# Minibinder edits against a Terribacillus phage tail assembly chaperone G

Target sequence: MALTLKLTLTDDKGKQKEKLYTINKVKAVFLRKALEQDMRIDYTEMKLEVVDELVGFCVDVFGHQFSADEFYEGLNTDELFQTVGRIKAYCRGVQGITEANPPAADEEFEENKDTEPVGK

Starting binder: NIVQETLREFKRKIEEIAESGKSDREVVEEIYEAYKSTVKEFAKKSKNPSEIKYVAALMTLQTQKVFAKRGISVDLQEYFFSKLNQ

The predicted pose of the binder on its target:
């Protein structure tokens, strides 16, 4: 199954453009790297150098179809780590994570019109 | 700080679940319940929807790490993530 990543990039004229990038297979070297990172990286404390390493990994997995700068530009802050997580899972053969959104996170705000249906 | 406290508490909780003598399926189900509960509790304290998404994304990375360490099957991991996607 292919992995697709969407980046929303701004061109030189200031217009937003969505670009789609696809890979079909992941070499075993990326599985090894993903596992090594998970053994070493403490996800409870994200430092710039760690984030840069994770982004560089994503660029490498996609064969440099985009740069680290484009990865940072093309994703909102709240999309970055879910995208990293989806890519790492793909390297391990785990699929089914939807792109860009953690669905459970979206549902926790449950905006049922209002918990106080106070109707009043 | 509240973000880090939440992430550390979640990490500790799922590591304990994964080290239990329970089956892989039971571990996955309990981690899912811990995930949902933790996000719900954090959402009561945070005013920023982007912060909630950030915390949930890091909890997902922690969960993937625990699943890999315990050797949870691909099928069970995909089951977990499909529940998160609903």
């Amino acid at each position: 199954m292919a992995l697709t990543l969407k980046l929303t990039l701004t061109d030189d004229k200031g217009k937003q453009k969505e670009k789609l990038y696809t890979i079909n297979k992941v070499k075993a070297v990326f599985l090894r790297k993903a596992l090594e990172q998970d053994m070493r990286i403490d996800y409870t404390e994200m430092k710039l150098e760690v984030v840069d390493e994770l982004v560089g990994f994503c660029v490498d997995v996609f064969g440099h179809q985009f740069s680290a700068d484009e990865f940072y530009e093309g994703l909102n802050t709240d999309e970055l780590f879910q995208t990293v997580g989806r890519i790492k899972a793909y390297c391990r053969g785990v699929q089914g994570i939807t792109e860009a959104n953690p669905p459970a996170a979206d549902e926790e705000f449950e905006e049922n019109k209002d918990t106080e249906p106070v109707g009043k | 700080n509240i973000v880090q406290e939440t992430l550390r508490e979640f990490k500790r909780k799922i590591e304990e679940i994964a080290e239990s003598g329970k089956s892989d399926r039971e571990v996955v189900e309990e981690i899912y319940e811990a995930y949902k509960s933790t996000v719900k509790e954090f959402a009561k304290k945070s005013k920023n929807p982007s912060e909630i998404k950030y915390v949930a994304a890091l909890m997902t990375l922690q969960t993937q790490k625990v699943f890999a360490k315990r050797g949870i099957s691909v099928d069970l991991q995909e089951y977990f993530f499909s529940k998160l996607n609903q």

The site on chaperone G combined helical residues, including D38, F81, G85, A89 and R92, with loops at I41–M46 and G93–T98. The starting binder laid helix 3 across the helical surface, with helix 1 beside the first loop and helix 4 along the second. All structures and binding outcomes here were computed, with no affinity measurements behind them.

## Helix 3 on the target's helical surface

The binder bearing K36R/Q64G/E78Q was predicted to stick far worse than the starting design. Binder Q64 had hydrogen-bonded to target R92 and the backbone of G85 and A89, whereas glycine hardly reached the target. Binder Q78 traded target Q95 for G93 and R92, and position 36 made no lasting contact. Emptying position 64 was a plausible cause, though not isolated.

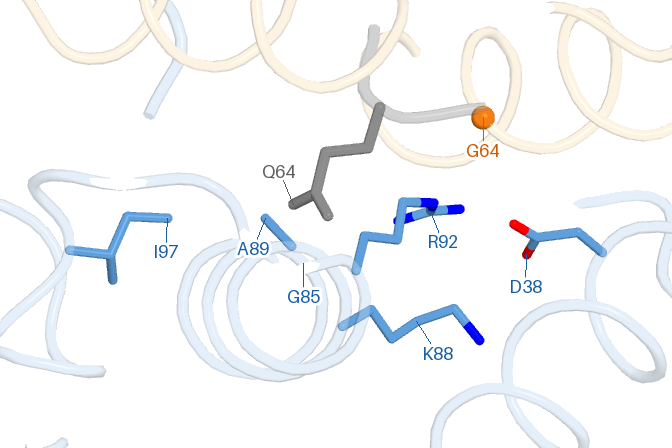
Q64G near target G85, A89 and R92, with the old side chain gray, the new one orange and target residues blue. These views use one predicted model apiece and draw its polar contacts as dashes; some don't hold up in repeat predictions, and the text doesn't count them.

With Q64L in the sequence, predicted affinity was higher, and this became the working design. Leucine gave up glutamine's side-chain hydrogen bonds but rested against target G85, A89, R92 and I97, with its backbone bonding to R92. This largely nonpolar patch apparently suited a hydrocarbon side chain better than an amide.

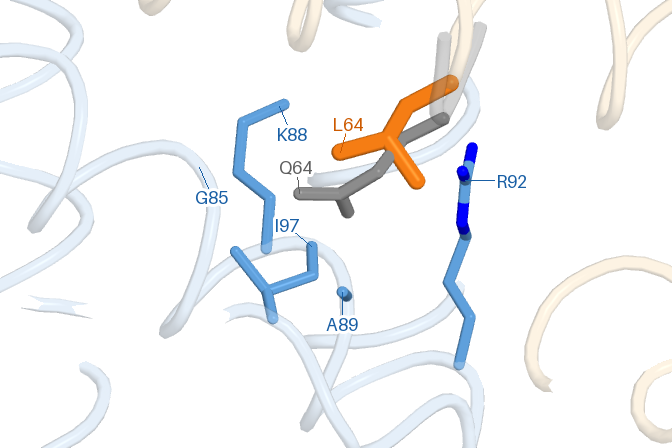
Q64L with target G85, A89, R92 and I97.

Y54L/L58I brought an improvement in predicted binding, and both edits were kept. Binder L54 stayed against target F81, as tyrosine had, while I58 held F81 and exchanged M46 for Y43. The binder shifted, and its K11 formed a salt bridge with target D42. Compact aliphatic groups may have fitted the target's rings better, but neither edit could be credited alone.

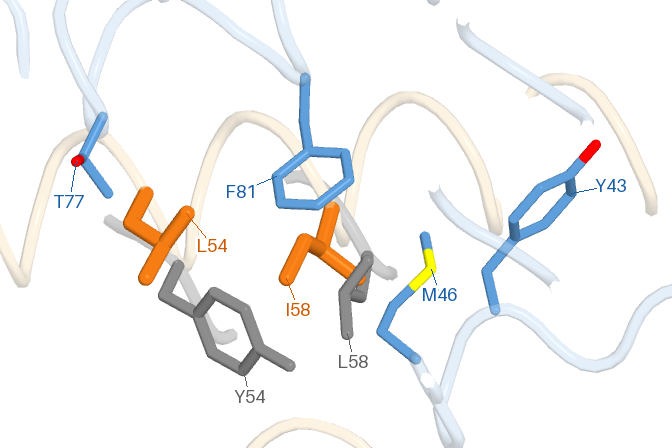
Y54L and L58I with target Y43, M46 and F81.

## Helix 2 and the flanking loops

The predicted outcome for Y35M, compared with the working design, was a large loss. Neither residue at this helix 2 position kept contact with the target, yet the binder moved and its L64 left target A89 and I97. Direct contacts did not explain this; the tyrosine may have supported the binder's own fold.

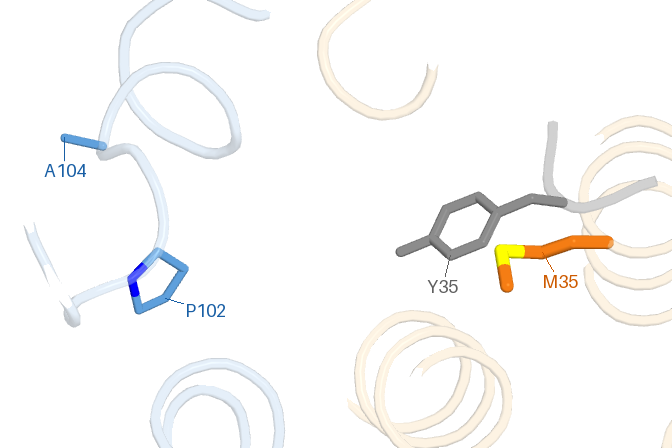
Y35M with target P102 and A104.

The binder bearing R8W/Q77N was predicted to hold far more weakly than the working design. Position 8 only grazed target T44 before and after. In helix 4, Q77 had hydrogen-bonded to target R92 and leaned on V94, and asparagine, one carbon shorter, scarcely reached either. Lost reach was a possible cause, though tryptophan may have contributed.

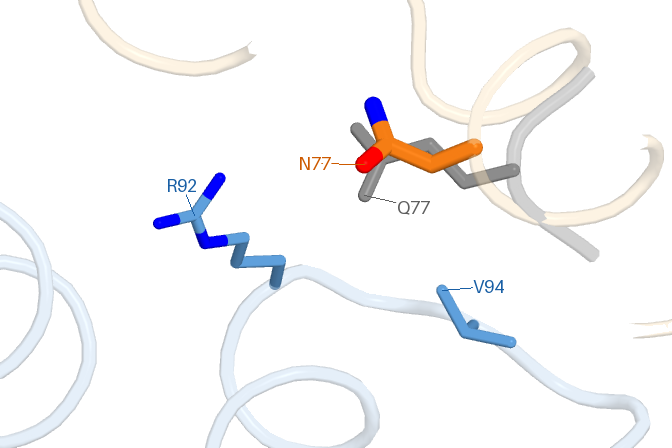
Q77N with target R92 and V94.

## Around target Y43 and F81

Once I58F was in place, modelled affinity was far lower. Phenylalanine kept target F81 but swapped Y43 for M46. The binder shifted, separating its L61 from target F81 and its K11 from target D42. The ring was probably too bulky for the space isoleucine had filled.

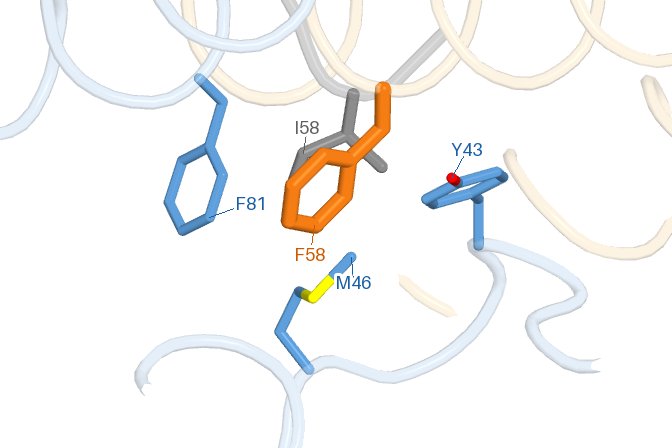
I58F with target Y43, M46 and F81.

L61Y led to a steep decline in predicted binding. Binder L61 had nestled against target Y43, F81 and V84, whereas the tyrosine variant could not be placed reliably on the target. A larger, rigid side chain likely did not fit this hydrophobic hollow.

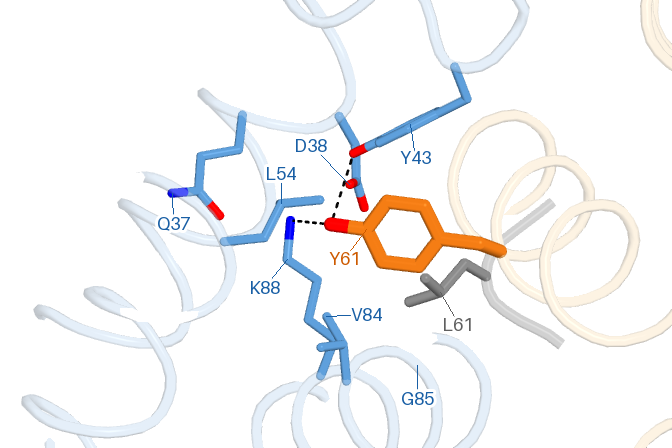
L61Y with target D38, Y43, V84 and K88.

## Rim contacts and the groove beside target R92

For R25K/A57G/E78Q, the computed outcome was a gain, and all three edits entered the working design. Position 25 stayed clear of the target, and binder Q78 kept glutamate's contacts with target V94 and Q95. Glycine 57 largely gave up alanine's packing on target F81 and Q82, while binder T60 gained packing and a hydrogen bond with Q82. Removing the methyl may have let T60 approach, but no edit was isolated. E78Q's presence here also pointed away from it as the main fault in the first trial.

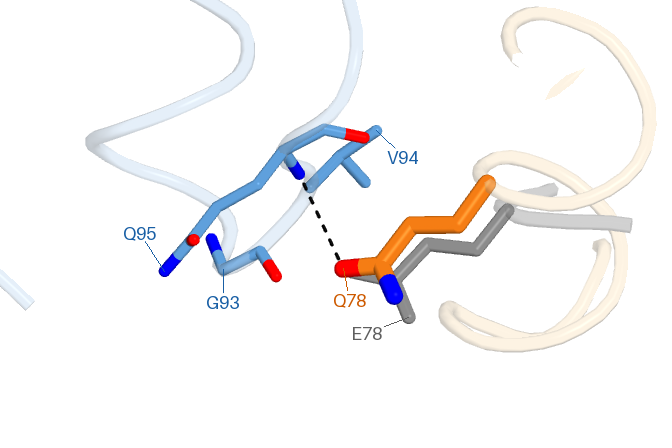
E78Q with target G93, V94 and Q95.

The binder bearing N85D was predicted to stick about as well as the working design, which kept asparagine. Near the binder's C-terminus, hydrogen bonds to target T98 and the G96 backbone gave way to a salt bridge with target R86. The new charge pair may have offset those losses and the reduced packing of binder L64.

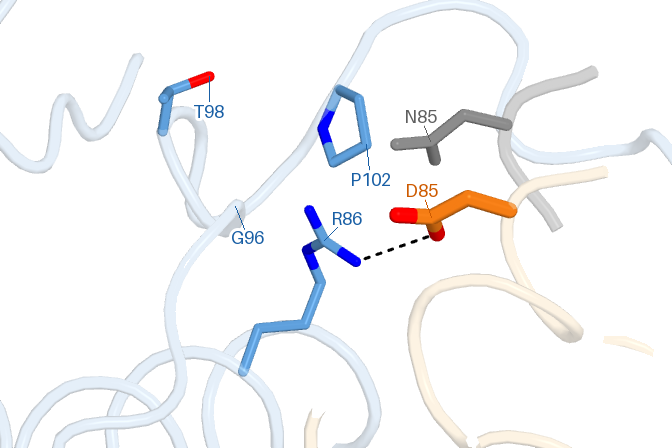
N85D with target R86, G96 and T98.

With Q62F, expected affinity was lower. Binder Q62 had hydrogen-bonded to target T44; phenylalanine lay against Y43 and T44 but could not supply that bond. Binder Q4 and K11 also lost their polar links to the same loop, suggesting that this edge favored polar partners over added greasy surface.

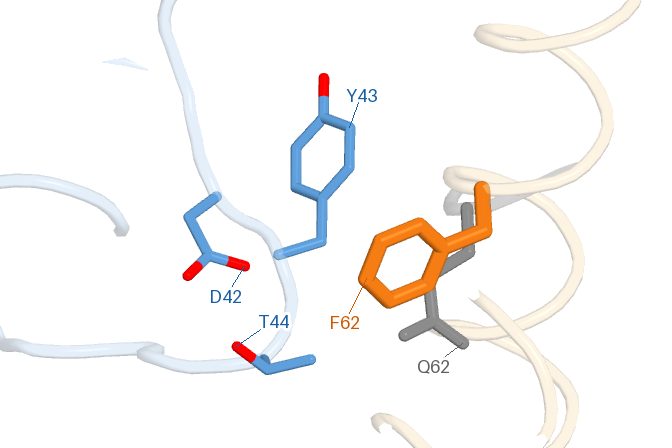
Q62F with target D42, Y43 and T44.

L64Y produced a large decline in modelled binding. Tyrosine retained target A89 and R92 but lost G85 and I97, and binder T60 came away from target Q82. The shallow patch that accommodated leucine probably could not seat an aromatic ring.

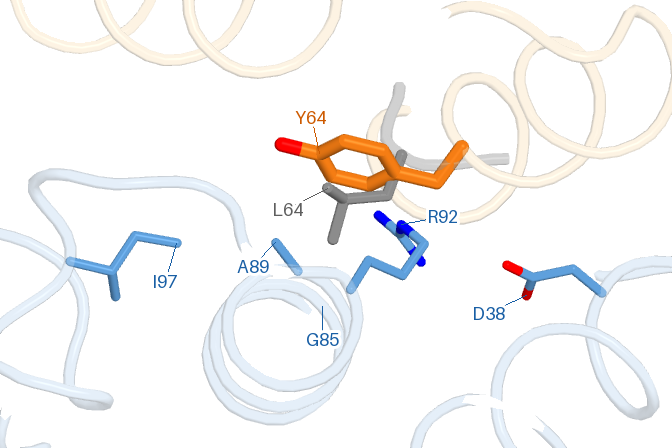
L64Y with target G85, A89, R92 and I97.

Against the working design, L54M was a predicted wash, and leucine stayed. Methionine kept target F81 and also reached T77. This position seemed to tolerate either aliphatic side chain, with the extra reach adding little.

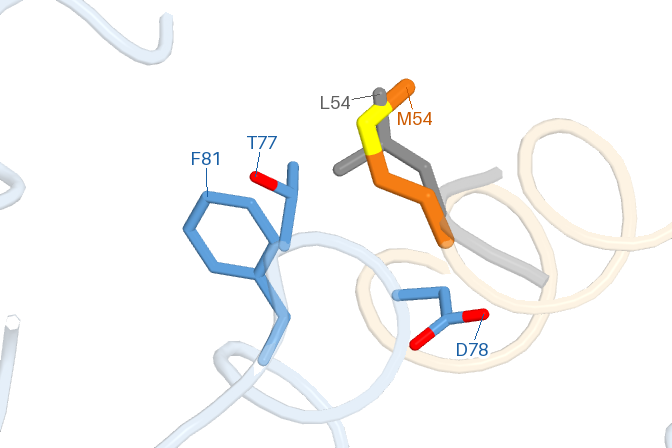
L54M with target T77, D78 and F81.

The binder bearing T60I/L64E was predicted to stick worse than the working design. Isoleucine 60 still touched target Q82 but lost threonine's hydrogen bond and its contact with I97. Glutamate 64 formed a salt bridge with target R92, yet sat near the like-charged D38 and left A89 and I97. Repulsion and lost packing may have outweighed the bridge, though each edit's share was unknown.

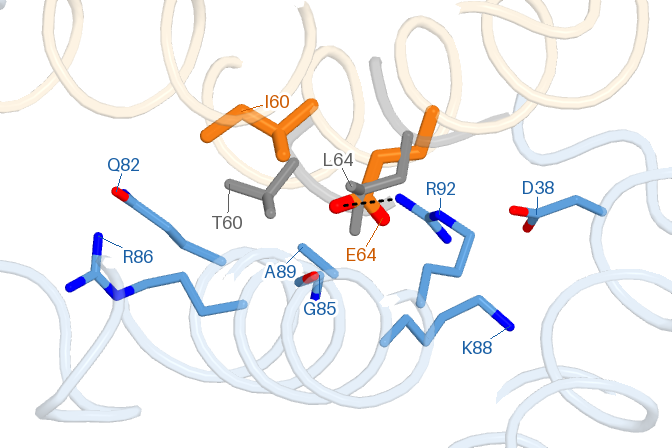
T60I and L64E with target D38, Q82, A89 and R92.

## The central hollow and its periphery

With L7Q/L61F/Q78V, predicted affinity was far lower. Binder position 7 lost a marginal contact with target T44, and V78 lost the hydrogen bond to the backbone of target Q95. F61 reached further than leucine, adding target M46, L54 and K88, but binder K11, I58 and T60 lost contacts as the complex shifted. The ring may have wedged its neighbors away, although the other edits could share the blame.

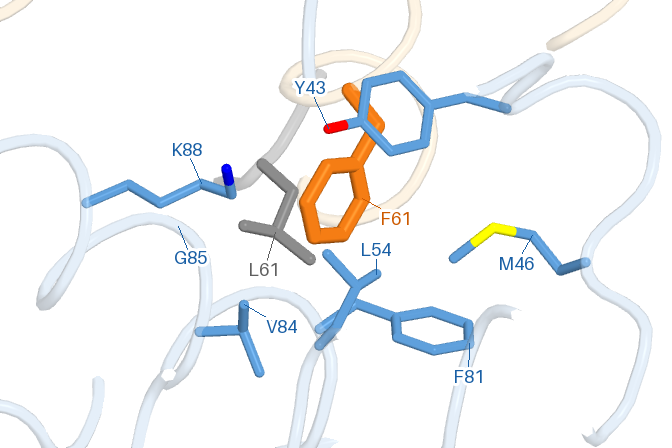
L61F with target Y43, M46, L54, F81, V84 and K88.

K36W made essentially no change to predicted binding and was not kept. Neither lysine nor tryptophan at this helix 2 position engaged the target steadily, so the added bulk presumably lay outside the interface.

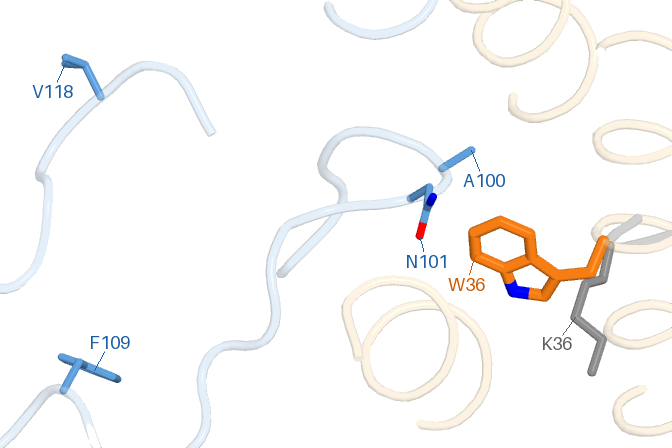
K36W with target A100, N101, F109 and V118.

The predicted outcome for L61W/F81T was a large loss, with no dependable placement on the target. Binder L61 had filled the hollow at target Y43, F81, V84 and G85, while binder F81 had covered target V94 and I97. Crowding at position 61 would match the other aromatic variants, but shrinking position 81 may also have hurt.

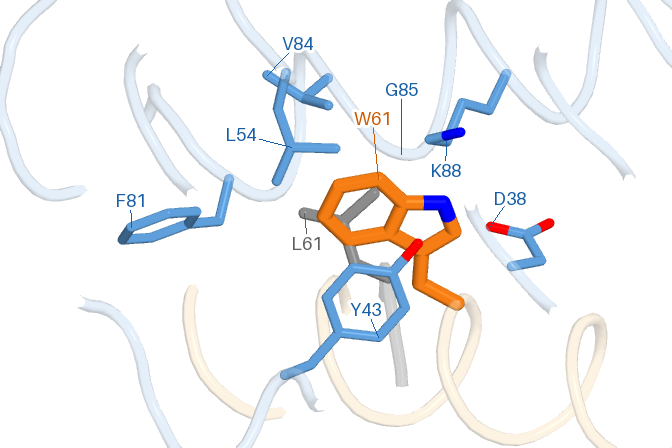
L61W with target Y43, F81, V84 and K88.

## The resulting design

The best design carried R25K/Y54L/A57G/L58I/Q64L/E78Q. It had a confidently modelled interface and was predicted to bind far better than the start.

Final binder: NIVQETLREFKRKIEEIAESGKSDKEVVEEIYEAYKSTVKEFAKKSKNPSEIKLVAGIMTLQTLKVFAKRGISVDLQQYFFSKLNQ

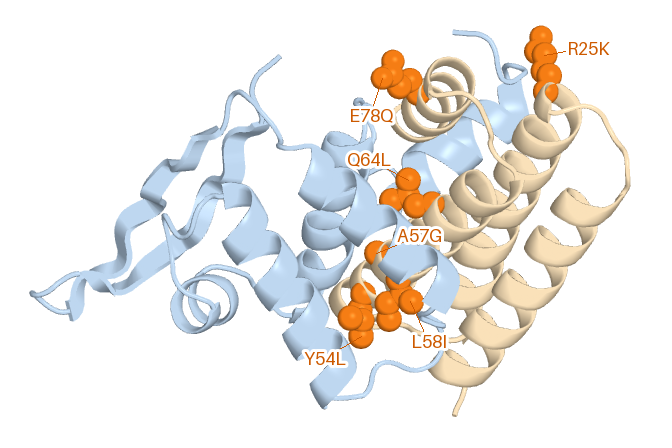
The final complex, with the target pale blue, the binder pale orange and side chains that differ from the start as orange spheres.

## What the target wants from a binder

The predictions favored medium-sized aliphatic side chains along binder helix 3: leucine or methionine at 54 against target F81, isoleucine at 58 against Y43 and F81, leucine at 61 in the hollow beside V84, and leucine at 64 over G85, A89 and I97.

Around that core, the favored design used polar binder residues: Q4, K11 and Q62 at the target's D42–T44 loop, T60 at target Q82, Q77 at target R92, and Q78 at the backbone of target Q95. Binder F81 covered target V94 and I97. Several of these were changed only in combination or not at all, so their individual value was less certain.

The predictions argued against aromatic rings at binder 58, 61, 62 and 64, and against replacing binder Y35 with methionine despite its lack of steady target contact. Glycine or glutamate at 64 also looked unfavorable, though each came with other edits. Overall, they favored a close fit over extra bulk.